# Designing a minibinder for a Planctomycetia anti-sigma factor antagonist

The site on this anti-sigma factor antagonist from Planctomycetia poses a problem of mixed chemistry. Its helices and loops set greasy side chains among hydroxyls and positive charges, and a binder has to cover the former without stranding the latter away from water. All structures and binding outcomes here come from computation, and none has been measured.

Target sequence: MSSYQHFEVSESGDVSIVNFKSDRIMEADMIDELGGELIQLADTDTSKVLLDFSNIAFLSSAALSRLIVMHKHCLANTVSLKLSGMTSDIEKVFTVTRLNTLFDIHAEQAGALASF

Starting binder, 94 residues: DEAEEEFLAKLKKKIKKFEAALDKLEELAEDDDDEDEEDKIYQELIKKATDIEDEFTSFGKDKKGVNIESLIEFKRDLFEALGELFFFFDILEQ

The predicted pose of the binder on its target:
Amino acid sequence: MSSYQHFEVSESGDVSIVNFKSDRIMEADMIDELGGELIQLADTDTSKVLLDFSNIAFLSSAALSRLIVMHKHCLANTVSLKLSGMTSDIEKVFTVTRLNTLFDIHAEQAGALASF
Amino acid sequence: DEAEEEFLAKLKKKIKKFEAALDKLEELAEDDDDEDEEDKIYQELIKKATDIEDEFTSFGKDKKGVNIESLIEFKRDLFEALGELFFFFDILEQ
């Protein structure tokens, strides 16, 4: 059961699914807290994490930086990280920054879950 | 709007300075100098991008008529510059 302030965690098999509570990841304090909570999740017994972006309408550059930190942390700790559910506007953010080459991004949650 | 145009021109100048700082770092990084200094510079550039973003967001909240197309183009320019930053610091695979 999730105890996080900025997202809820649900489980599908051995995959921890992150559902963000806010549609905008903009405020500096929120981003710092969210980043810390993502690292905290990656330090649990989970080995598979899926970030669901279906609620997200806006990502700031600081949020992107925190996602990169989480990605590197997951790699260092052998945690498989996938992203899914992005709107076309959010997908474009990842494309223009070329972060789509860094993250394993899936159109739908079901596809991401099947690919673990 | 004259105020919007002047504000956007100011922010575009900041993005150009950000891009120029990246170009200068690309020249220096061919010498493979100090990795700890490079990480510090990376974090500073992320902060600069965030500050630019915060300025735009604050301006939009204080003004009622921010053109949505100008907002989209501004963020596109900034995010493309961020992509160059990520590429330069070897965050993206070659």

Each variant is built on the best design so far, the incumbent, and compared with it. Substitutions are always in the binder.

## Helix 3 and the target's valines

What happens when Phe79 to Tyr adds a hydroxyl in helix 3? Predicted affinity is higher, and the variant becomes the incumbent. The starting design has no reliable placement on the target, whereas Tyr79 now lies against the target's Val93, Val96 and Thr97. Tyrosine may suit this patch because it covers nonpolar surface while leaving a polar tip for water.

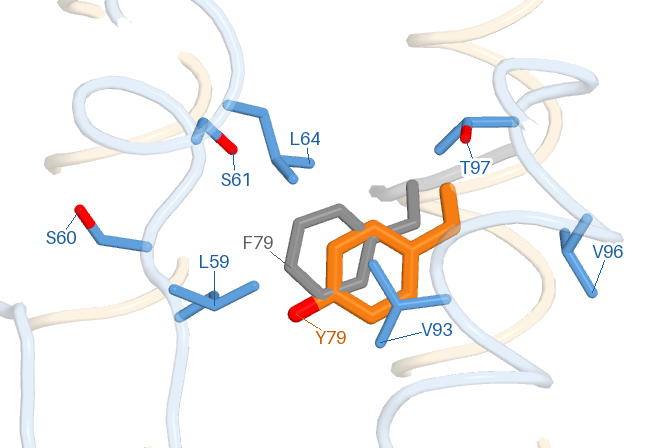
Phe79 to Tyr near target Val93, Val96 and Thr97, with the old side chain gray, the new one orange and target residues blue. The close-ups each come from a single predicted structure, whose polar contacts are dashed; the discussion ignores those that don't recur across predictions.

## Helix 2 and the surface around target Ser61

How does Thr57 to Tyr, in helix 2, fare? Predicted affinity is about the same, so the incumbent stays. Threonine touches the target's Met26, and the larger ring also reaches its Phe58. Elsewhere, binder Leu82 meets target Thr97, but the added contact brings no evident benefit.

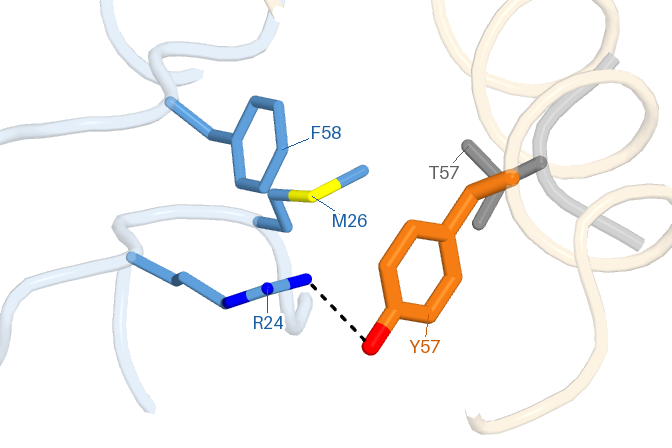
Thr57 to Tyr, with target Arg24, Met26 and Phe58.

What does Thr50 to Asp do in the same helix? It is expected to hurt and is dropped. Thr50 only grazes the target's Ser61 and Ala62, and with aspartate the binder's placement becomes uncertain, leaving no contacts to explain the result.

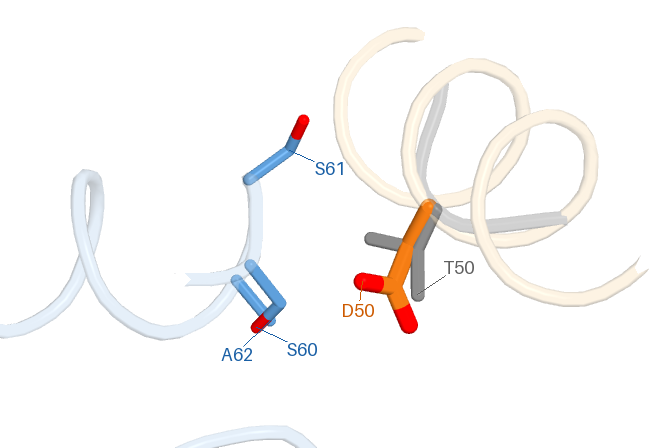
Thr50 to Asp, with target Ser60, Ser61 and Ala62.

And Thr50 to Ile together with Glu53 to Lys? This variant is predicted to bind far more weakly and is discarded. In the incumbent, Glu53 rests against the target's Ser60 and Ser61 and hydrogen-bonds to Ser61, including its backbone. Neither new side chain can accept such bonds, which may be why no dependable pose emerges, though their effects cannot be separated.

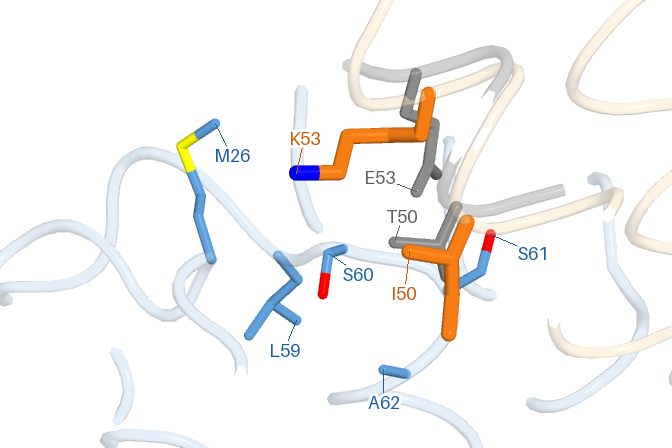
Thr50 to Ile and Glu53 to Lys, overlaid on the incumbent's pose, with target Met26, Ser60, Ser61 and Ala62.

What comes of pairing Thr57 to Phe with Phe87 to Leu in helix 3? The result is a poorer predicted binder, and the incumbent stands. Phe57 reaches the target's Met26 and Phe58, as tyrosine does. Leu87 loses the old ring's contact with target Arg98, which forms a salt bridge with binder Glu84 instead. The missing ring is a plausible cause, but it is not tested alone.

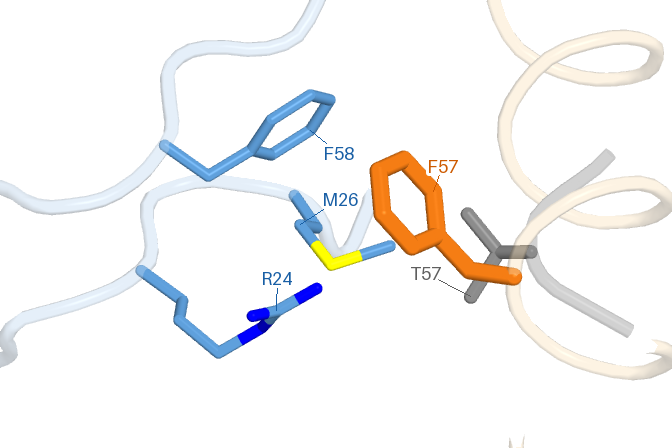
Thr57 to Phe, with target Arg24, Met26 and Phe58.

How does Thr50 to Asp behave alongside Glu93 to Leu in helix 3? The pair is predicted to bind more tightly, and both are carried forward. The pose shifts, and Asp50 settles against the target's Ser60 and Ser61, hydrogen-bonding to Ser61 and to the backbone of Ser61 and Ala62. A carboxylate suits this spot, where a target helix begins and backbone NH groups typically lack partners. Binder Glu53 gives up its serine contacts for target Phe58, while binder Ile46 meets Ser61 and Ala62.

Since Asp50 alone is expected to hurt, Leu93 makes the difference. The contacts do not show how, as neither residue at position 93 consistently touches the target here.

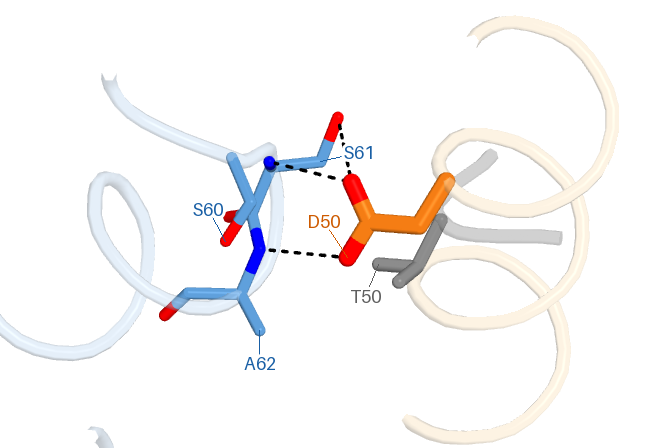
Thr50 to Asp, with target Ser60, Ser61 and Ala62.

## The edges of the interface

What is the effect of Phe89 to Tyr, late in helix 3? It is expected to help and joins the incumbent. Phe89 has no lasting contact, but Tyr89 leans on the target's Val69, and binder Asp90 gains a backbone hydrogen bond with target Lys72. The hydroxyl may make the ring more comfortable at a partly exposed edge.

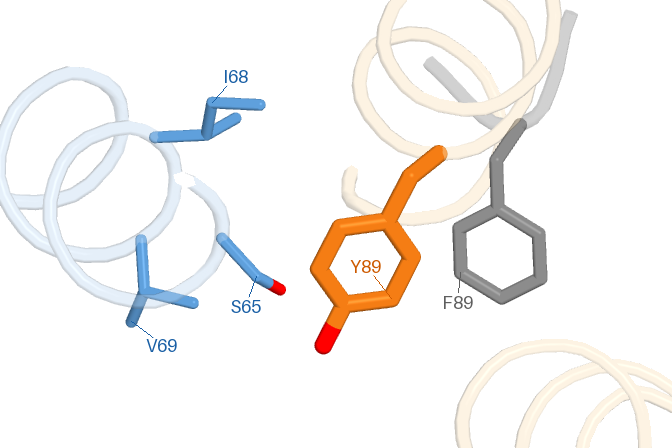
Phe89 to Tyr, with target Ser65, Ile68 and Val69.

What about Asp54 to Tyr in helix 2? Predicted affinity is lower, so it is set aside. Asp54 brushes the target's Met26, while the ring finds no stable partner. Binder Asp90 also stops resting against target Lys72, a distant effect with no clear cause.

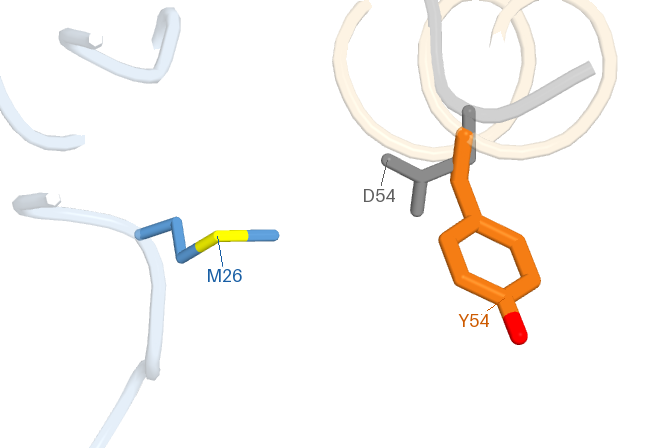
Asp54 to Tyr, with target Met26.

Do Ile68 to Lys and Ile72 to Asp, both in helix 3, make a difference? Predicted binding is essentially unchanged, and neither is kept. These positions make no persistent target contact before or after, which probably explains their tolerance of charge.

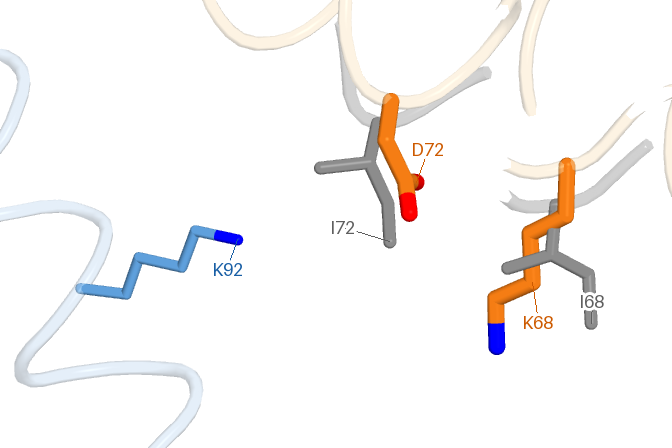
Ile68 to Lys and Ile72 to Asp, with target Lys92.

Where does Arg76 to Tyr, in helix 3, leave the design? It is a much poorer predicted binder, and arginine stays. Arg76 lies against the target's Val96, and tyrosine touches both Val96 and Lys92. The contacts do not explain so large a decline, though a bulky, rigid ring may fit badly here.

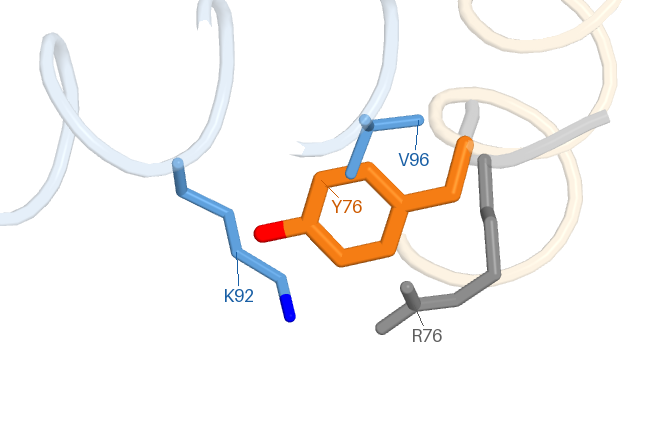
Arg76 to Tyr, with target Lys92 and Val96.

What follows from Asp54 to Asn plus Phe87 to Ile? Predicted affinity is far lower, and the pair is rejected. Asn54 still skims the target's Met26, and Ile87 still meets its Arg98. A branched side chain cannot offer arginine the flat face of a ring, which would also fit the Leu87 result, but Asn54 may share the blame.

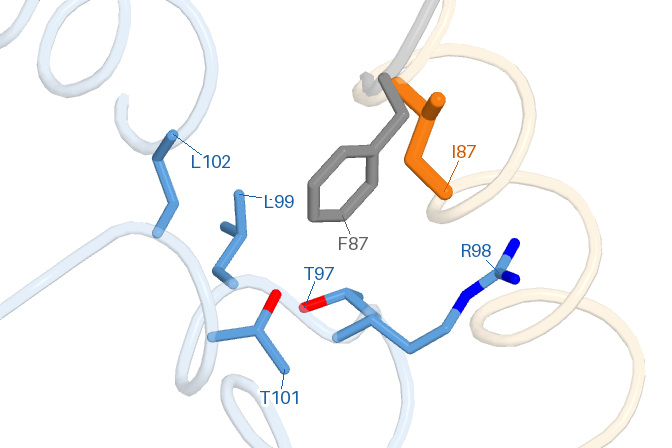
Phe87 to Ile, with target Arg98, Leu99 and Leu102.

## Contacts with target Phe58, Lys72 and Val96

How do Glu53 to Pro and Ile72 to Leu perform together? They are expected to hurt badly and are not retained. Glu53 had rested against the target's Phe58, with Ile72 away from the interface, and now the whole pose is uncertain. Proline lacks the backbone NH that a helix needs, making it the likelier, though unproven, cause.

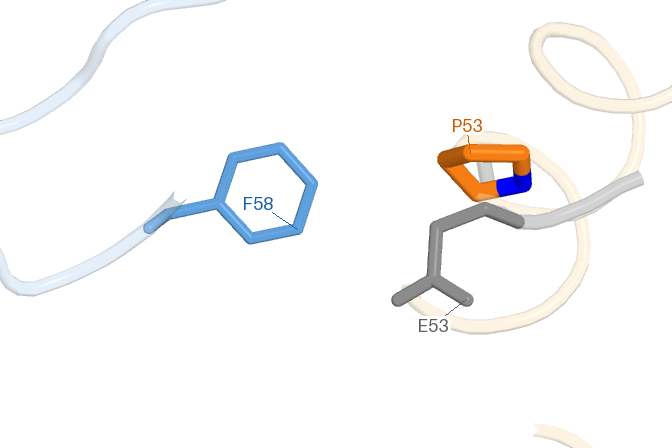
Glu53 to Pro, overlaid on the incumbent's pose, with target Phe58.

What if Asp54 to Tyr comes with Asp90 to Ile in helix 3? This variant is a better predicted binder and takes over as incumbent. Tyr54 again finds no partner. Position 90 trades its salt bridge and other contacts with the target's Lys72 for nonpolar contact with its Leu102, while binder Leu93 picks up a backbone hydrogen bond with Lys72. Because Tyr54 alone lowers predicted affinity in the same incumbent, the gain points to Ile90. Covering a leucine may be worth more than an exposed ion pair.

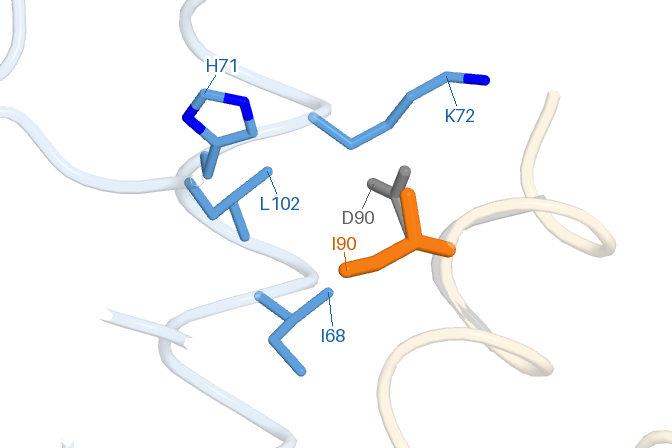
Asp90 to Ile, with target Ile68, His71, Lys72 and Leu102.

How does position 76 respond to Arg76 to Val? Predicted affinity holds roughly level, and the incumbent remains. Valine only brushes the target's Lys92 and Val96, loosening arginine's contact with the latter, and binder Phe87 loses touch with target Leu99. Arginine's charge thus seems dispensable, suggesting that tyrosine's trouble is its shape.

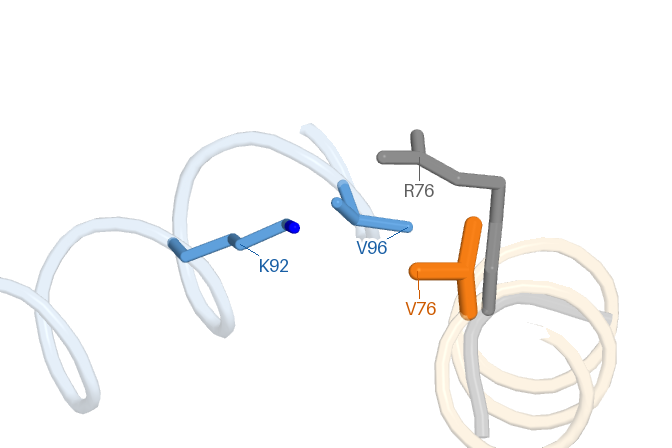
Arg76 to Val, with target Lys92 and Val96.

What does shortening a side chain with Glu53 to Asp do? The variant is predicted to bind more weakly and is left behind. The charge is preserved, but contact with the target's Phe58 becomes faint, so glutamate's extra methylene may provide useful reach.

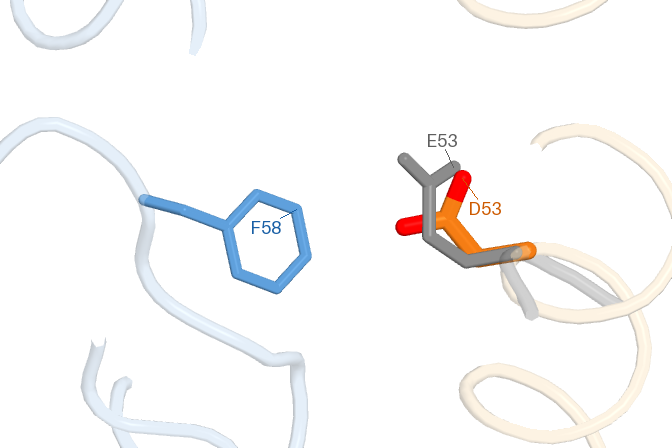
Glu53 to Asp, with target Phe58.

And Glu53 to Asp combined with Thr57 to Tyr? Predicted affinity is lower, and the incumbent is retained. Asp53 does meet the target's Phe58 here, so reach cannot be the whole explanation. Thr57 had no regular partner in this incumbent, whereas Tyr57 touches target Arg24 and Met26, and binder Tyr54 also meets Met26. However, binder Tyr42, Phe86 and Tyr89 lose contact with target Ser65, Ser61 and Val69, respectively. Gains at the rim may come at the expense of the center.

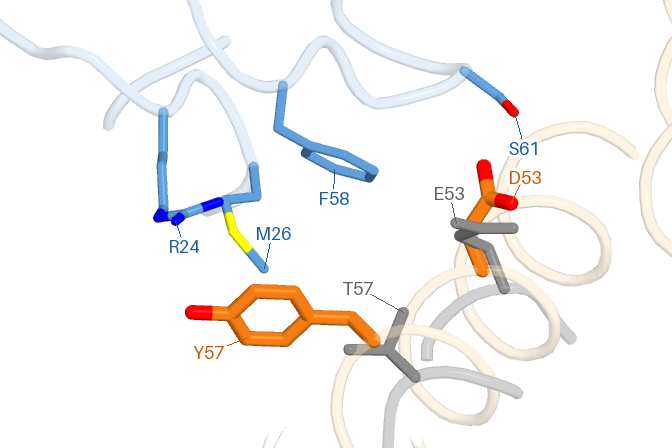
Glu53 to Asp and Thr57 to Tyr, with target Arg24, Met26, Phe58 and Ser61.

## The whole interface

The best design carries Thr50 to Asp, Asp54 to Tyr, Phe79 to Tyr, Phe89 to Tyr, Asp90 to Ile and Glu93 to Leu. It is predicted to bind far more tightly than the start, with a confidently modelled interface.

Final binder: DEAEEEFLAKLKKKIKKFEAALDKLEELAEDDDDEDEEDKIYQELIKKADDIEYEFTSFGKDKKGVNIESLIEFKRDLYEALGELFFFYIILLQ

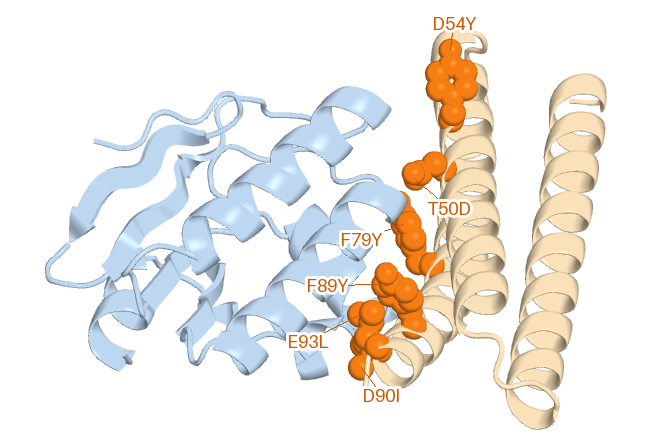
The final complex, with the target pale blue, the binder pale orange and side chains that differ from the start as orange spheres.

On binder helix 3, the predictions favor aromatic and aliphatic side chains: Tyr79 against the target's Val93 and Val96, Phe87 against its Arg98 and Leu99, Tyr89 against its Val69 and Ile90 against its Leu102. Binder Phe86, never varied, makes the broadest contact, spanning target Ser61, Leu64, Ser65, Ile68, Thr97 and Leu99.

On helix 2, they favor Asp50 accepting hydrogen bonds at the target's Ser61 and Ala62, provided binder Leu93 accompanies it, and a full-length Glu53 beside target Phe58. The unchanged binder residues Tyr42 and Ile46 flank this polar anchor.

The predictions argue against tyrosine at binder position 76 and aspartate at 53. Less certainly, since these substitutions come only in pairs, they disfavor lysine or proline at 53 and loss of the ring at 87. Extra rings aimed at the target's Met26 show no predicted benefit of their own.